# Mutating a minibinder against a DUF4180 protein

The starting design was a 77-residue minibinder modelled against a DUF4180 domain-containing protein from a Spirochaetota bacterium. All structures and binding outcomes here were computed, and none was measured.

Target sequence: MQFEKRDSPVGTVAVVTMLTNRIEDTGDFLDVLASGASDALVLKVEHLNPAFFDLKTGIAGDMLQKVSTYGKRLLIVGDFDDVESEALRDFIRESNRTGRGVFSNSLETGIAALR

Starting binder: GPITREQWKELVKELSKVLTEEELDVFIYRKIILFGPGPGEEEDFIAVVEDEEFQKKLKNDPEKIEKAKEIVRRVFQ

The binder's first helix placed Arg5, Trp8 and Val12 along the target stretch from Lys56 to Asp62. From its second helix, Leu24, Asp25 and Ile28 gathered around target Leu55 and Lys56, while Glu22, Tyr29, Ile32 and Ile33 followed the target helix from Glu86 to Glu94. Pro37, in the following loop, rested on target Gly61, Leu64 and Gln65, and Lys57 in the fourth helix paired with target Glu86.

Each trial made one mutation in the binder and was compared with the best design so far.

## Trial 1: Ile33 to Lys

Changing Ile33 to Lys gave a large predicted gain. Isoleucine had packed against target Glu94 without complementing its charge. Lysine formed a salt bridge with it, which probably outweighed the nearby positive charge of target Arg97. The mutation was carried forward.

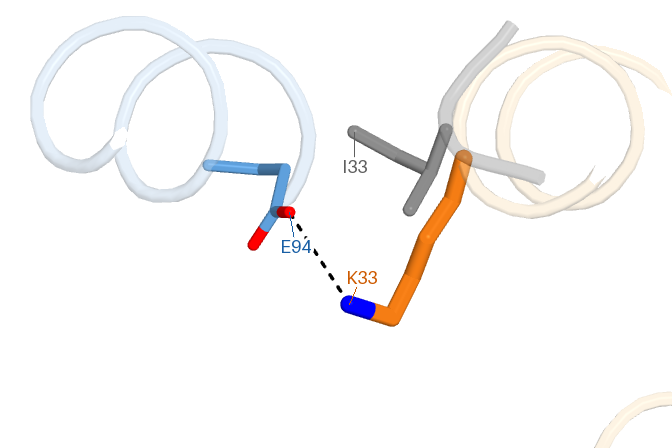
Ile33 to Lys beside target Glu94, with the old side chain gray, the new one orange and target residues blue. Each close-up shows one of several predicted models, with close polar atoms joined by dashes; the text follows the consensus of the predictions, so the two can differ.

## Trial 2: Ile28 to Trp

With Ile28 mutated to Trp, the design was far less likely to bind, by the model. Isoleucine in the second helix had nestled against target Leu55 and Lys56. The variant had no reliable placement, suggesting too little room for an indole ring.

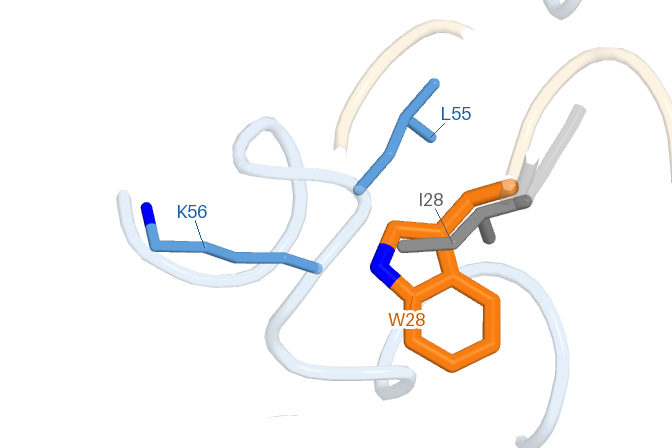
Ile28 to Trp, with target Leu55 and Lys56.

## Trial 3: Asp25 to Trp

Asp25 to Trp was predicted to be very harmful. Although close to negatively charged target Asp54, the aspartate had touched Leu55 and formed a salt bridge with Lys56. Losing that charge pair, adding bulk, or both may explain why the complex became uncertain.

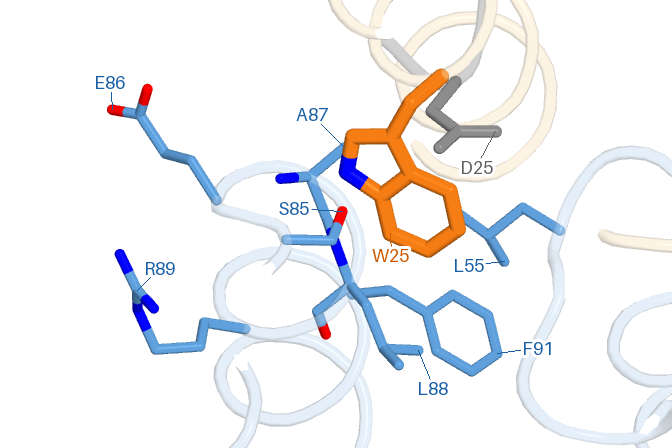
Asp25 to Trp laid onto the earlier pose, near target Leu55, Ser85 to Arg89, and Phe91.

## Trial 4: Glu22 to Lys

The Glu22 to Lys variant ranked far lower. Glutamate had sat near the like charge of target Glu86, but it had also hydrogen-bonded to the backbone of Ala87. Lysine, which cannot accept such a bond, made no lasting contact, and the binder shifted. The backbone bond may have mattered more than the repulsion.

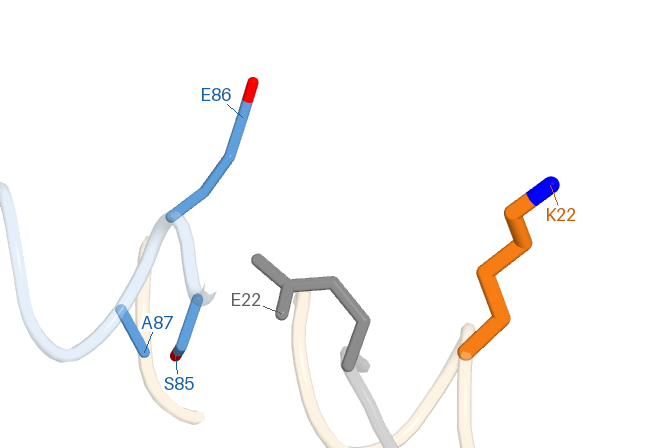
Glu22 to Lys, with target Ser85, Glu86 and Ala87.

## Trial 5: Val26 to Pro

Mutating Val26 to Pro brought a large predicted loss. Valine had only grazed target Ala87, yet the variant could not be placed with confidence. Proline lacks the amide hydrogen needed within a helix, so it probably disturbed the binder's second helix.

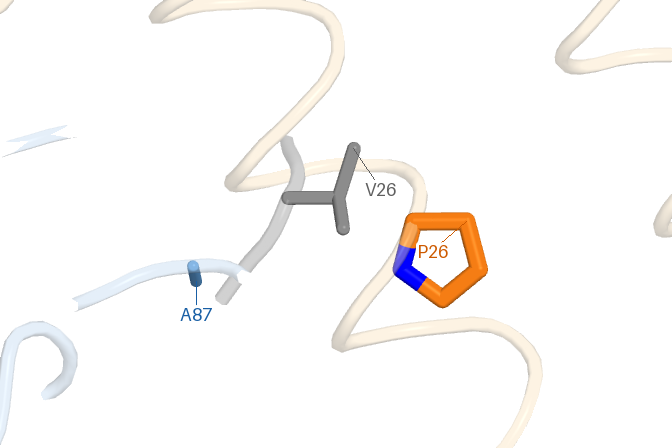
Val26 to Pro beside target Ala87.

## Trial 6: Leu24 to Phe

Leu24 to Phe ranked far below the best design so far. Leucine had lain against target Lys56, whose long side chain offers a nonpolar surface. Phenylalanine is also nonpolar but left the pose uncertain, perhaps because its rigid ring fitted poorly.

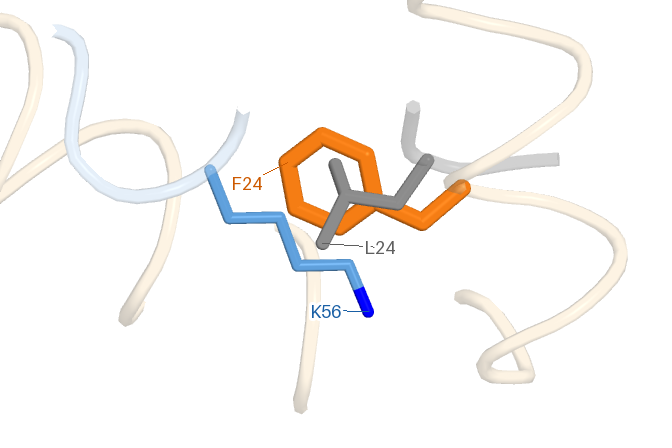
Leu24 to Phe beside target Lys56.

## Trial 7: Arg5 to His

Replacing Arg5 with His made binding much less likely, by the model. Arginine had reached from the first helix to hydrogen-bond with the backbone of target Thr57. No dependable pose emerged with histidine, whose short, stiff side chain may have been unable to make that bond.

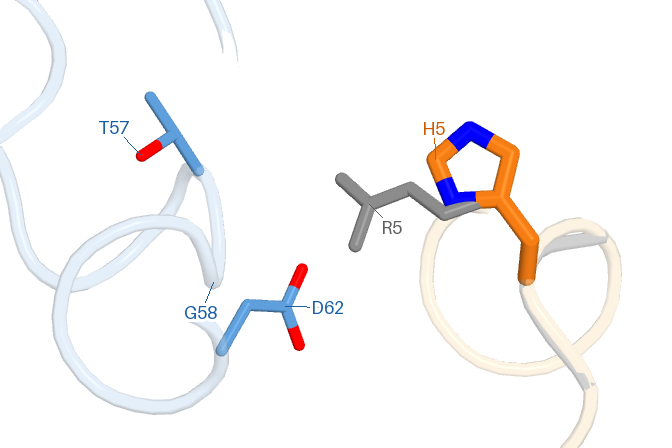
Arg5 to His laid onto the earlier pose, near target Thr57, Gly58 and Asp62.

## Trial 8: Tyr29 to Asp

Tyr29 to Asp produced a large predicted gain. Tyrosine had packed on target Asp90 and Phe91, whereas aspartate lay against Glu86 and Ala87, close to the like charges of Glu86 and Asp90. Those contacts alone did not explain the gain.

The binder also shifted: Arg5 gained packing on target Gly58 and Ile59, Trp8 bonded to the backbone of Leu55, and Glu22 and Asp25 moved away from like charges. This new seating may have supplied the benefit. Asp29 joined Lys33 in the best design so far.

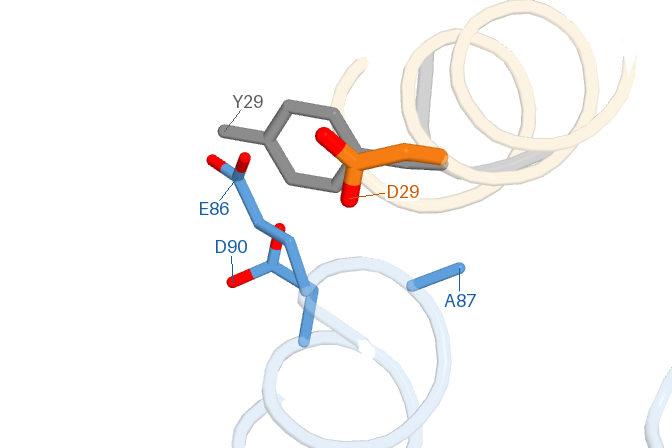
Tyr29 to Asp, with the old binder laid onto the new pose, near target Glu86, Ala87 and Asp90.

## Trial 9: Trp8 to Tyr

Trp8 to Tyr was predicted to be harmless, ranking about the same. Tryptophan in the first helix had packed on target Gly58 and hydrogen-bonded to the backbones of Leu55 and Lys56. Tyrosine kept the Leu55 bond and covered Lys56 to Gly58, so another aromatic donor apparently sufficed. Trp8 was retained.

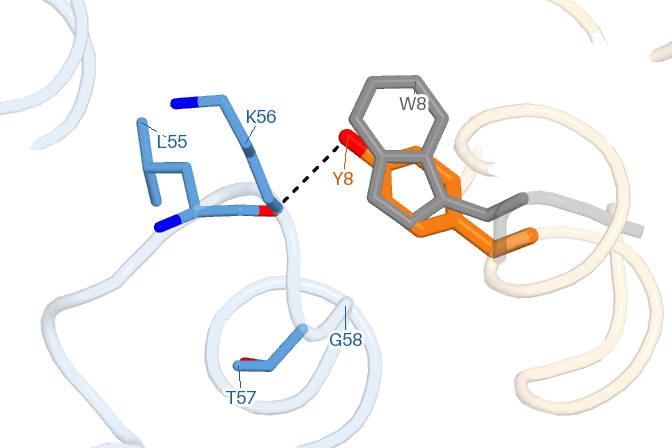
Trp8 to Tyr, with target Leu55, Lys56, Thr57 and Gly58.

## Trial 10: Trp8 to Gln

A large predicted loss followed from Trp8 to Gln. Glutamine still touched target Gly58 but lost the backbone hydrogen bonds. The comparison with tyrosine suggested that a ring helped to hold the donor in place while covering the target's backbone.

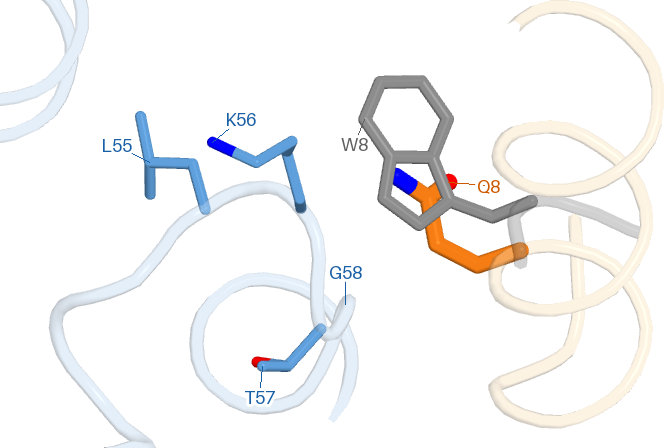
Trp8 to Gln, with target Leu55, Lys56, Thr57 and Gly58.

## Trial 11: Ile32 to Trp

The design carrying Ile32 to Trp ranked much lower. Isoleucine in the second helix had fitted among target Ala87, Asp90, Phe91 and Glu94. Tryptophan gave no trustworthy complex, probably because it overfilled this space.

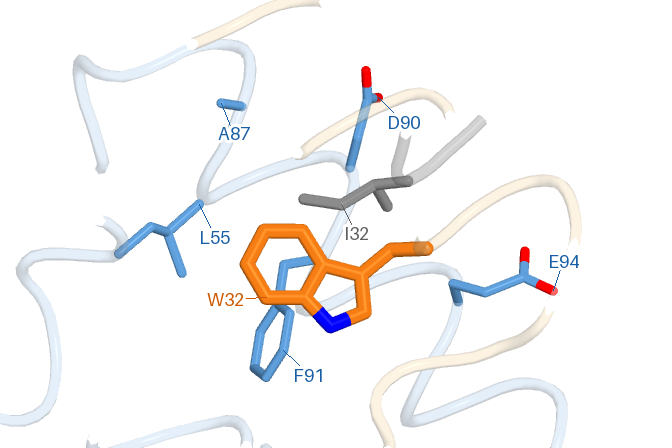
Ile32 to Trp, with target Leu55, Ala87, Asp90, Phe91 and Glu94.

## Trial 12: Leu24 to Pro

Leu24 to Pro was predicted to be strongly harmful. Leucine had packed on target Lys56, and with proline, as with phenylalanine, the binder's placement was uncertain. Both results were consistent with a need for leucine's shape, and proline may also have strained the helix.

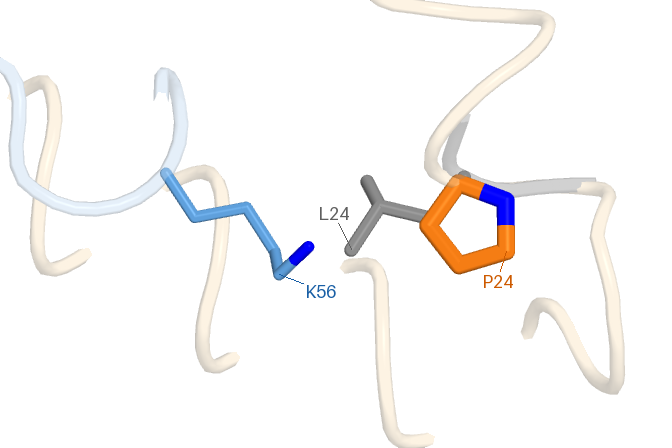
Leu24 to Pro laid onto the earlier pose, beside target Lys56.

## Trial 13: Asp29 to Asn

After Asp29 was changed to Asn, the model judged binding far less likely. Asparagine removed the like-charge pairing with target Glu86 and Asp90, hydrogen-bonded to Asp90, and packed on Ala87 and Phe91. These contacts looked favorable and did not account for the loss.

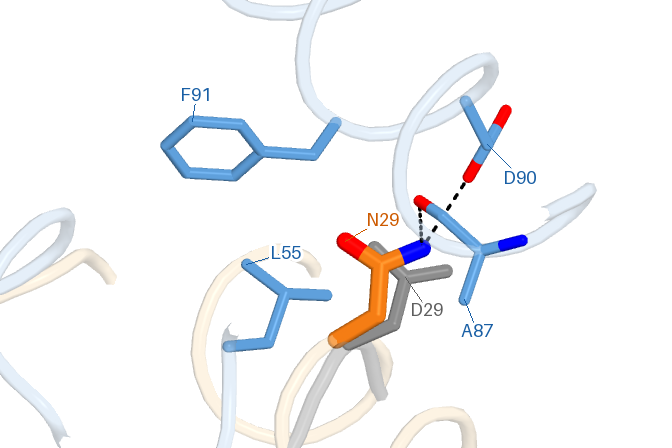
Asp29 to Asn, with the old binder laid onto the new pose, near target Leu55, Ala87, Asp90 and Phe91.

## Trial 14: Asp29 to Gly

Asp29 to Gly left the ranking essentially unchanged. Glycine only brushed target Ala87 and Asp90, while binder Asp25 traded its salt bridge with target Lys56 for hydrogen bonds to Ser85 and the backbones of Glu86 and Ala87. A negative charge at position 29 thus seemed dispensable, but given the asparagine result, small size was not sufficient either. Asp29 stayed.

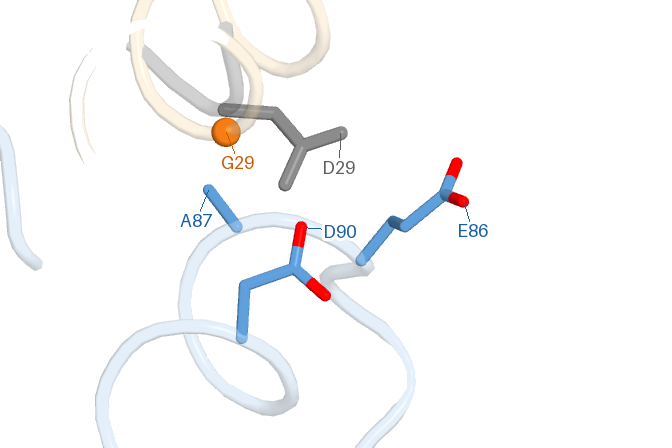
Asp29 to Gly, with target Glu86, Ala87 and Asp90.

## Trial 15: Glu21 to Trp

Glu21 to Trp caused a large predicted loss. This second-helix glutamate had made no persistent contact with the target, so no lost interaction explained why the variant lacked a reliable pose.

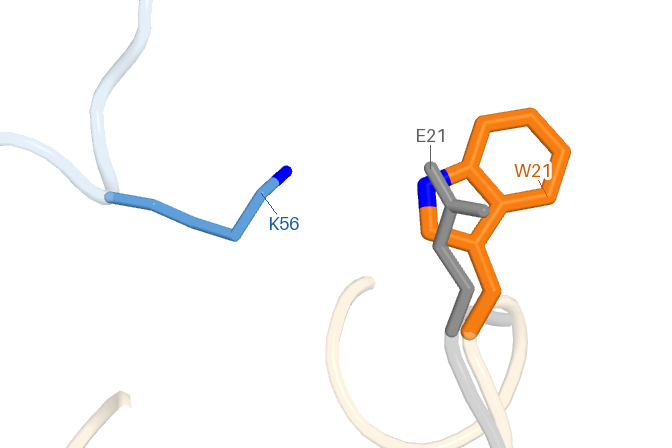
Glu21 to Trp laid onto the earlier pose, near target Lys56.

## Trial 16: Arg5 to Gln

Arg5 to Gln was predicted to be neutral. Glutamine kept the hydrogen bond to the backbone of target Thr57 and the packing on Gly58 and Asp62, giving up Ile59. With the earlier histidine result, this suggested that a flexible donor mattered more than positive charge. Arg5 was retained.

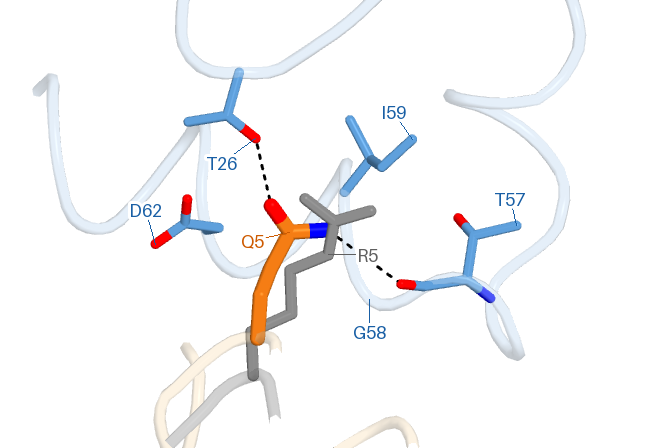
Arg5 to Gln, with target Thr26, Thr57, Gly58, Ile59 and Asp62.

## Trial 17: Ile28 to Lys

Mutating Ile28 to Lys lowered the ranking sharply. Isoleucine had by now been packing on target Leu55 and Ala87, and lysine left the complex unresolved. A charge probably suited this nonpolar patch poorly. Together with the tryptophan result, this pointed to a compact hydrophobic residue.

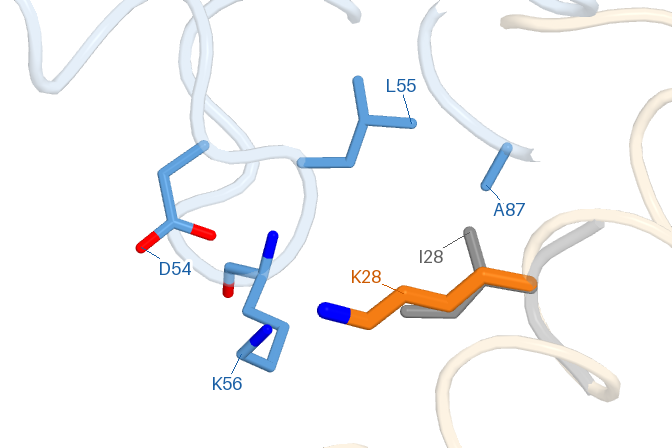
Ile28 to Lys laid onto the earlier pose, near target Asp54, Leu55, Lys56 and Ala87.

## Trial 18: Gly38 to His

Gly38 to His gave a clear predicted gain. The loop glycine had made no steady contact, whereas histidine packed on target Leu64 and the neighboring Pro39 gained contact with target Gly61. The ring probably extended the interface over a nonpolar surface that glycine could not reach. The mutation was kept.

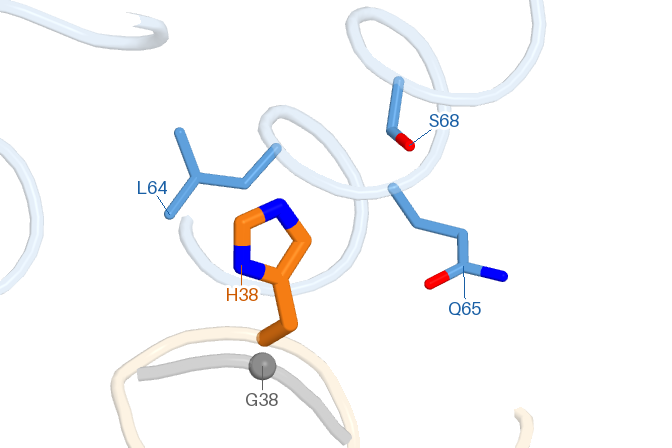
Gly38 to His, with target Leu64, Gln65 and Ser68.

## The final design

The best design overall combined Ile33 to Lys, Tyr29 to Asp and Gly38 to His. It ranked far above the start, with a confidently predicted interface in which Lys33 formed salt bridges with target Glu86 and Asp90 instead of Glu94.

Final binder: GPITREQWKELVKELSKVLTEEELDVFIDRKIKLFGPHPGEEEDFIAVVEDEEFQKKLKNDPEKIEKAKEIVRRVFQ

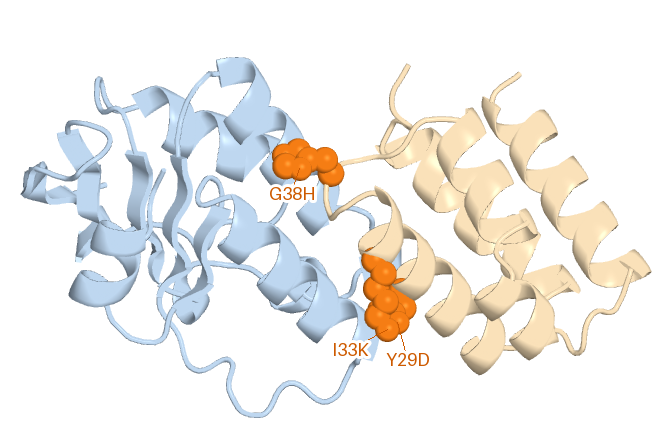
The final complex, with the target pale blue, the binder pale orange and the side chains that differ from the start as orange spheres.

## What this target wants from a binder

Along the target backbone from Leu55 to Gly58, the predictions favored hydrogen-bond donors: a flexible Arg or Gln at binder position 5 and an aromatic Trp or Tyr at position 8. They favored moderately sized aliphatic residues in the second helix, with Leu24 on target Lys56, Ile28 on Leu55, and Ile32 against Ala87 and Phe91. Binder Glu22 and Asp25 were best left in place.

The target's acidic helix face suited Lys at position 33, and target Leu64 suited His at position 38. Position 29 did best with Asp or Gly, for reasons the contacts left unclear.

The changes to avoid were proline or added aromatic bulk in the second helix, lysine at positions 22 or 28, His at 5, Gln at 8 and Asn at 29. Removing an apparent charge repulsion was no guarantee of a predicted gain.